Target, an anti-sigma factor antagonist from Sphaerisporangium: MGHSLHRPAEKLLGGKGCTSMPASQHGPHVEIRVERLEHCTVLRVLGELDFQGTPMFYAHIDGAWASDQGGPRLVIDLHEMRFCDSAGLGALVYAFNQVTSAKGRLLLAAVPVHLRRRMRISGLERHLESRETVEQAVNELCEP

Starting nanobody, numbered sequentially along the chain: EVQLVESGGGLVQAGGSLRLSCVASGITLSDQVLAWYRQPPGNERDWVATIFGDLSFYADSVKGRFTVSRDNAKNTLYLQMNSLEPEDTATYYCWDENYDIWGQGTLVTVSS

In silico complex, binder last:
Amino acid sequence: MGHSLHRPAEKLLGGKGCTSMPASQHGPHVEIRVERLEHCTVLRVLGELDFQGTPMFYAHIDGAWASDQGGPRLVIDLHEMRFCDSAGLGALVYAFNQVTSAKGRLLLAAVPVHLRRRMRISGLERHLESRETVEQAVNELCEP
Amino acid sequence: EVQLVESGGGLVQAGGSLRLSCVASGITLSDQVLAWYRQPPGNERDWVATIFGDLSFYADSVKGRFTVSRDNAKNTLYLQMNSLEPEDTATYYCWDENYDIWGQGTLVTVSS
């Protein structure tokens, strides 16, 4: 059941500016914390999801999936994300594409108001489904 | 100054094809979330398609008939419209998410 997903976002974003090396050389801009639950995975984004931070986010997307049957179930918790530019929105689109290509499901949690507006205007809101809290998203997505 | 300029609209018969262009100046499109919208006569502006790099998304009403693409060398966004229907008659706009700007639009009229 392996899925060897190619990362088109490296082509989309140019793949420049940041290696896969630790973010400690650039100071704390983004931190990704992964919590693996019985039927899903929660990725928590802390800080700034921008051009410098998106390579770290992509690495976690590519490697963070639970191997349960039925495809990945992923919650992205944004309540501690303090900044998200166009590269950051693109990273969320990348996550959606990777999860749905693997026949899984993605929910965003606690999307900041102005990011929700940008998602609505771009037509992405119907694809990037969200819930007000991480608990709501987990309750919905992580039930068997 | 940052500008988006749409072109390529016109009169086309049902079943025909048309390609719209949106040329950007003052920005580089390769890292932008971009969208096409349309406003039918007397109606609200409707979302048509969104592109980010090689990823694209479509409204159900145009899926399979329209293709959004980008030519980074020309700093241009395209909308290829095939199998046009009279319901596709509208003024078409491009939109740049990062700058929150719209073009002035290009009119497409699909005749029966």

All structures and outcomes here are computed predictions, untested by experiment.

## Mutant 1: Asp54Tyr

Binder Asp54, in CDR2, has no steady contact with the target. What does Asp54Tyr do?

Result: The mutant scores below the parent sequence, which is kept. It cannot be placed reliably on the target, so no contacts explain the loss.

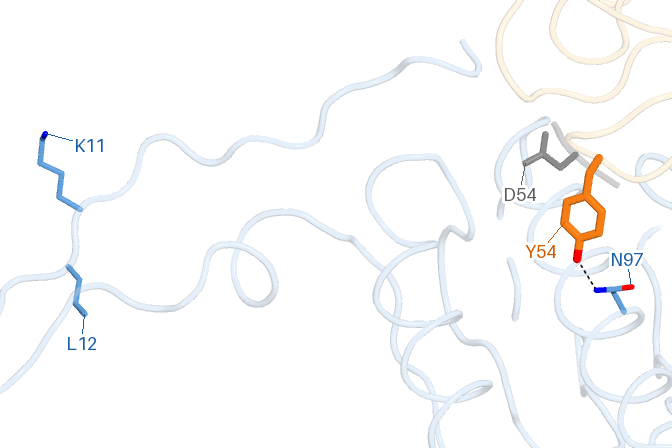
Asp54Tyr, with the old side chain gray, the new one orange, and target Lys11, Leu12 and Asn97 blue. Dashes in these pictures mark polar contacts in a single prediction; the text counts only contacts that most of the models share.

## Mutant 2: Phe52Leu

Binder Phe52, in CDR2, lies against Gly90 in a target helix. How does Phe52Leu fare?

Result: The modelled interaction gets weaker, and the pose is uncertain. Glycine leaves a helix surface exposed, which a flat ring may cover better than a branched chain.

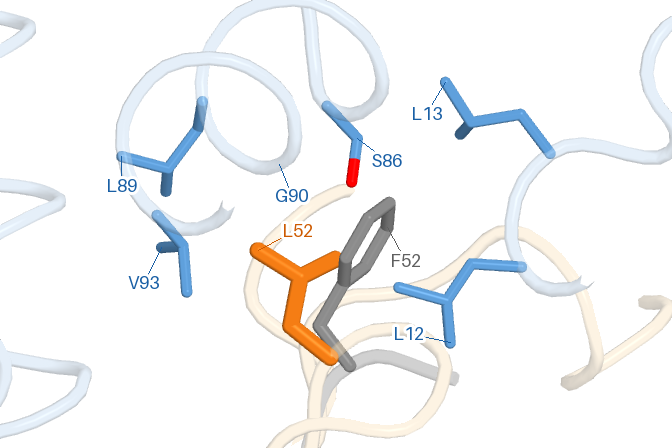
Phe52Leu laid onto the parent's pose, with target Leu89, Gly90 and Val93.

## Mutant 3: Phe52Tyr and Glu97Gln

Binder Phe52 touches target Gly90, while Glu97 in CDR3 hydrogen-bonds to target Ser86, touches Leu89 and forms a salt bridge with Arg118. What happens with Phe52Tyr and Glu97Gln together?

Result: There is a large predicted loss, with no dependable pose. The added hydroxyl, the removed charge or both could be responsible.

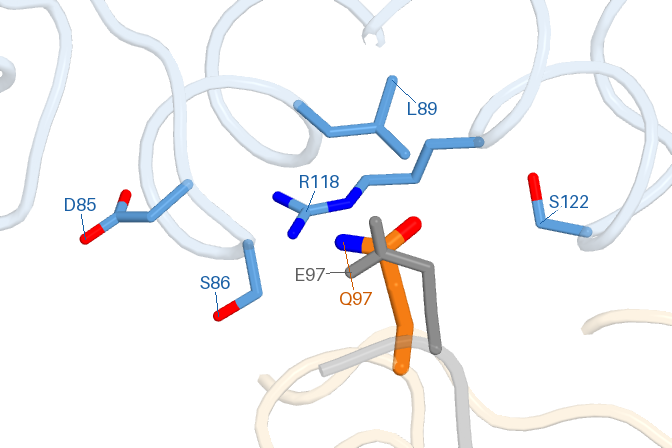
Glu97Gln with target Ser86, Leu89 and Arg118.

## Mutant 4: Gly53Arg

Gly53 in CDR2 makes no lasting target contact. What comes of Gly53Arg?

Result: The modelled interaction gets stronger, and this becomes the parent sequence. Arg53 rests against target Tyr58 and hydrogen-bonds to it. That added reach seems to outweigh a lost salt bridge between binder Asp60 and target Arg126.

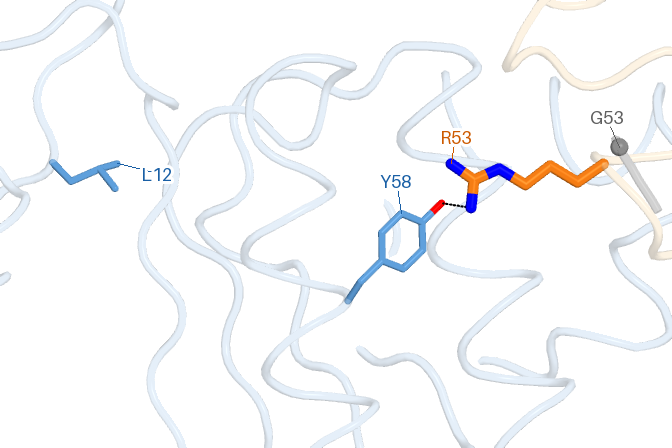
Gly53Arg with target Leu12 and Tyr58.

## Mutant 5: Arg53Leu

With binder Arg53 engaging target Tyr58, how does Arg53Leu compare?

Result: It is inferior by the score. Leu53 finds no steady partner, probably because it is shorter and its side chain cannot hydrogen-bond. Elsewhere the binder gains some packing but loses the bond from its Val33 backbone to target Ser86.

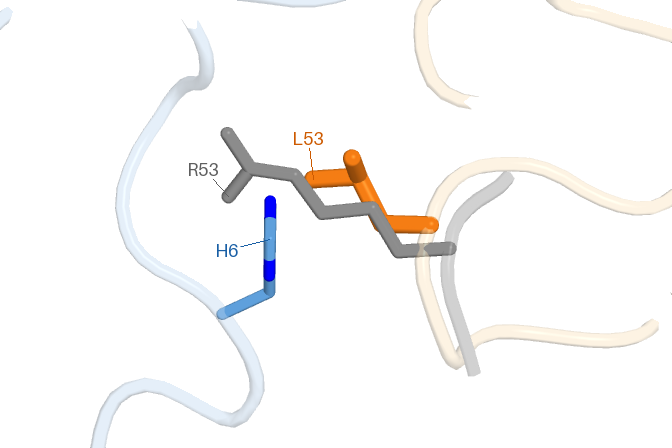
Arg53Leu with target His6, the parent laid onto the mutant's pose.

## Mutant 6: Phe52Leu beside Arg53

Binder Phe52 still covers target Gly90. What does Phe52Leu do now that its neighbour is arginine?

Result: The mutant scores far below the parent sequence. Leu52 touches target Gly90 and Val93, while binder Thr50 and Arg53 lose their packing against target Leu124 and Tyr58, respectively. Leucine again seems a poor stand-in for the ring.

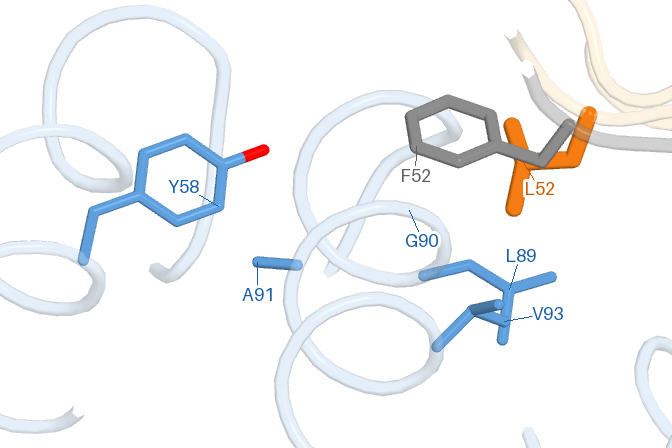
Phe52Leu with target Tyr58, Gly90 and Val93.

## Mutant 7: Val33Leu

Val33 in CDR1 sits against target Leu89, and its backbone hydrogen-bonds to target Ser86. What is the effect of Val33Leu?

Result: A predicted loss follows. Leu33 still meets target Leu89, but the backbone bond disappears and packing shifts elsewhere. Leucine's shape may fit awkwardly, though the contacts do not settle the cause.

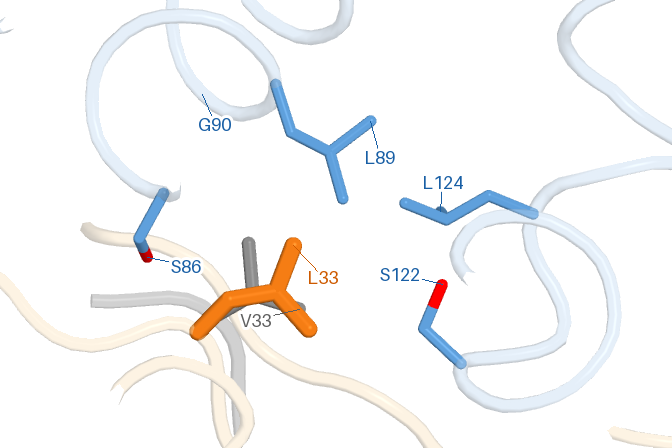
Val33Leu with target Ser86, Leu89 and Gly90.

## Mutant 8: Val33Ile and Leu55Ile

Binder Val33 contacts target Leu89 and Ser86, and Leu55 in CDR2 leans on target Val93 and Asn97. How do Val33Ile and Leu55Ile fare together?

Result: The predicted gain is large, and both substitutions enter the parent sequence. The isoleucines keep the old packing partners, and binder Phe52 now also reaches target Val93. The backbone bond to target Ser86 goes, as does some packing against Tyr58, Ile121 and Leu124, so the contacts hardly explain the gain. Isoleucine may fit more snugly, but neither substitution can be credited alone.

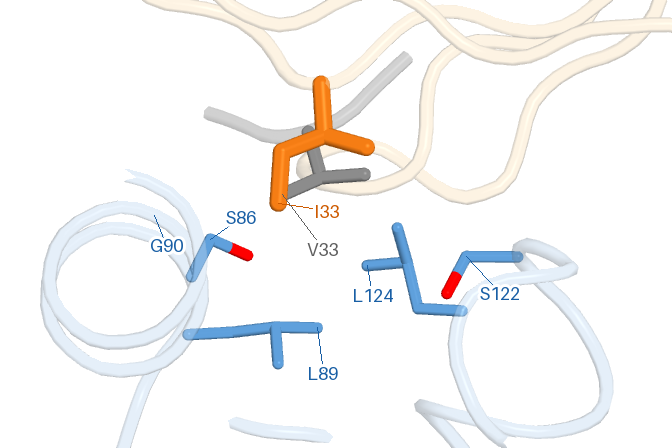
Val33Ile with target Ser86, Leu89 and Gly90.

## Mutant 9: Gln32Asn

Gln32 in CDR1 has no regular partner on the target. Does shortening it with Gln32Asn matter?

Result: The modelled interaction is about the same, and the parent sequence stays. Asn32 also lacks a partner, which probably explains the indifference.

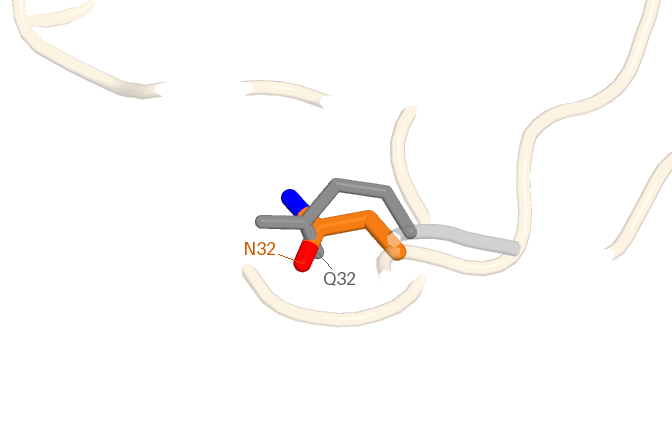
Gln32Asn, with no target residue near enough to draw.

## Mutant 10: Ile55Ser

Binder Ile55 touches both nonpolar Val93 and polar Asn97 on the target. What does Ile55Ser bring?

Result: The modelled interaction gets weaker. Ser55 hydrogen-bonds to target Asn97 but gives up the packing against both residues, which appears to be worth more.

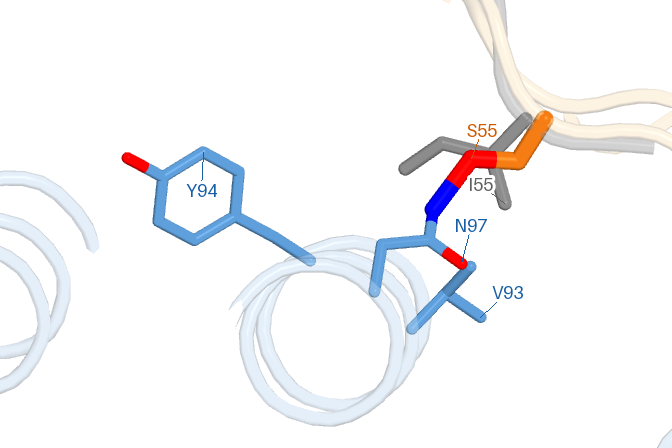
Ile55Ser with target Val93, Tyr94 and Asn97.

## Mutant 11: Arg53Gly

Binder Arg53 now only grazes target Tyr58 and Tyr94. What happens on reverting it with Arg53Gly?

Result: The mutant scores below the parent sequence. Gly53 has no steady contact. Even a light touch from arginine may help, or glycine may make the loop too flexible.

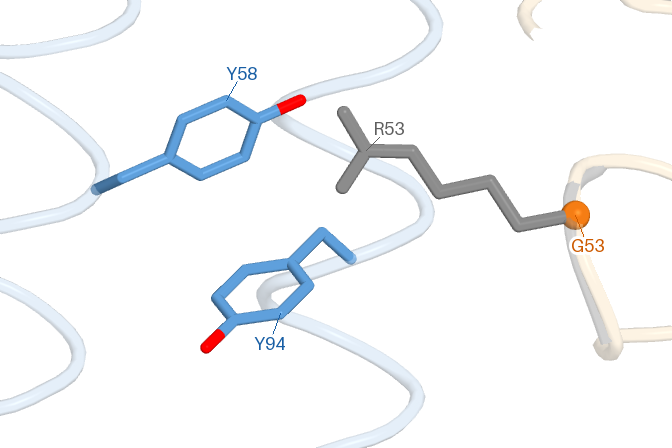
Arg53Gly with target Tyr58 and Tyr94.

## Mutant 12: Asp31Gly

Asp31 in CDR1 makes no consistent target contact. How does Asp31Gly compare?

Result: There is no clear predicted gain or loss, and Asp31 is retained. Gly31 is likewise unengaged, suggesting that the side chain contributes little in this parent sequence.

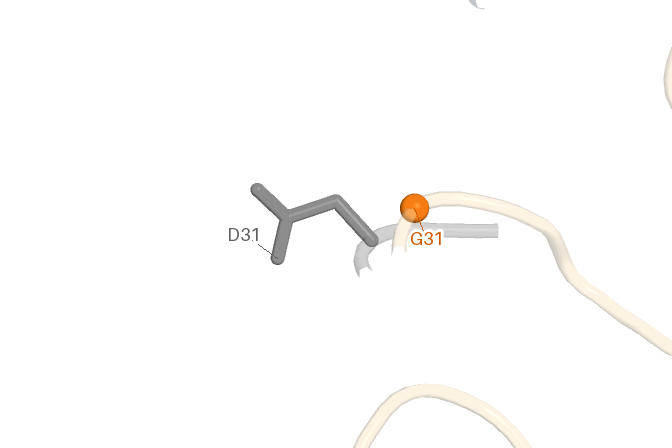
Asp31Gly, with no target residue close enough to show.

## Mutant 13: Phe57Gly

Phe57 in CDR2 sits among target Val93, Phe96, Leu124 and His127. What follows from Phe57Gly?

Result: The mutant is far inferior by the score, and its placement becomes uncertain. Removing the ring probably leaves this largely hydrophobic patch unfilled.

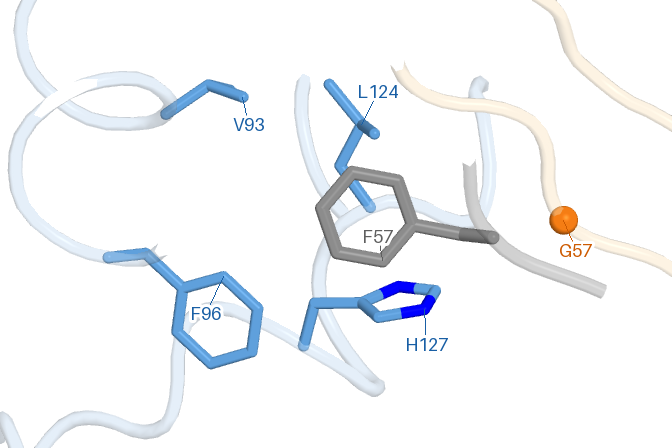
Phe57Gly with target Val93, Phe96, Leu124 and His127.

## Mutant 14: Glu97Asp

Binder Glu97 hydrogen-bonds to target Ser86 and pairs with the charge of Arg118. What does Glu97Asp, one carbon shorter, do?

Result: It scores above the parent sequence and replaces it. Asp97 keeps both interactions and also nestles against target Ser86. The backbone of binder Ile33 bonds to that serine too, while binder Tyr37 and Thr50 gain packing against target Ile121 and Ser122, respectively. The shorter acid may let the surfaces settle closer.

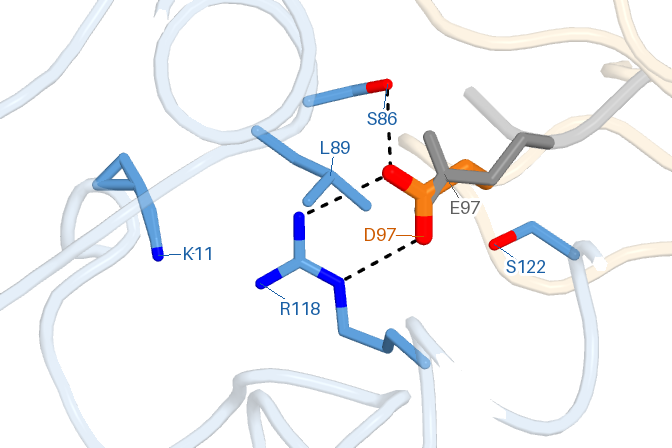
Glu97Asp with target Ser86, Leu89 and Arg118.

## Mutant 15: Phe52Met

Binder Phe52 spans target Gly90 and Val93. How does Phe52Met fare?

Result: The substitution brings a predicted loss and is dropped. Met52 touches the same residues, so the contacts give no explanation. As with leucine, the missing flat, rigid ring may be the reason.

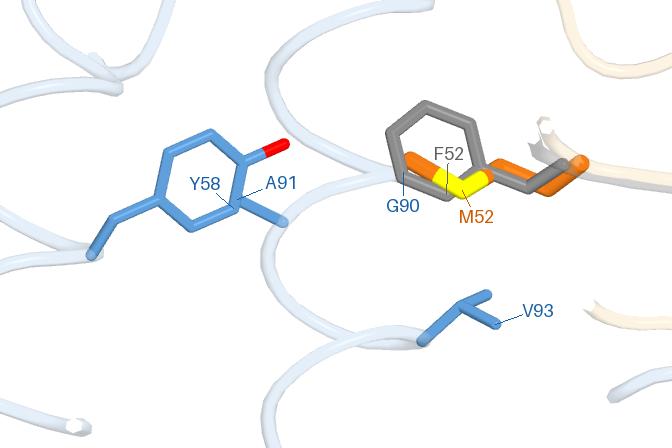
Phe52Met with target Tyr58, Gly90 and Val93.

## What the predictions favor

The best design carries Val33Ile, Gly53Arg, Leu55Ile and Glu97Asp, and scores far above the start with a confidently predicted interface.

Its sequence is: EVQLVESGGGLVQAGGSLRLSCVASGITLSDQILAWYRQPPGNERDWVATIFRDISFYADSVKGRFTVSRDNAKNTLYLQMNSLEPEDTATYYCWDDNYDIWGQGTLVTVSS

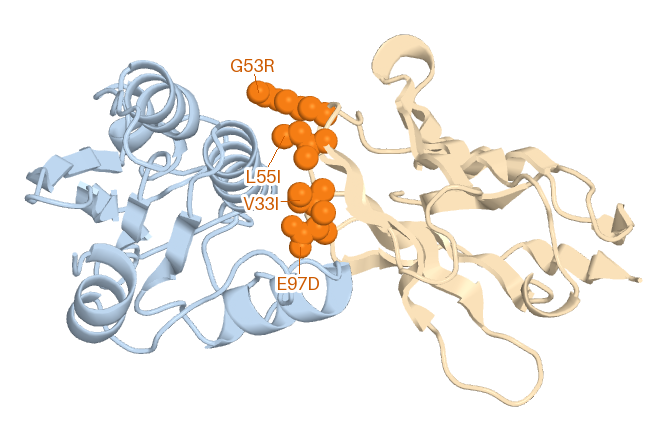
The final complex, with the target pale blue, the binder pale orange and side chains that differ from the start as orange spheres.

Along the target helix bearing Leu89, Gly90 and Val93, the predictions favor hydrophobic binder side chains of particular shapes: phenylalanine at 52 and 57, and isoleucine at 33 and 55, tested only as a pair. They also favor a short acid at binder position 97, facing target Ser86 and Arg118, and arginine at 53, reaching target Tyr58.

Binder Tyr37, Trp47 and Thr50 hydrogen-bond to the target backbone at Ile121 and Ser122, which binder Trp95 also covers. These positions are never varied, so their importance is inferred from contacts alone. Binder positions 31 and 32 tolerate the substitutions tried, although Asp31 does meet target Phe51 and Ala87 in the final model.

In the binder, the predictions argue against leucine or methionine at 52, glycine at 57, leucine at 33, leucine or glycine at 53, tyrosine at 54, serine at 55, and Phe52Tyr combined with Glu97Gln.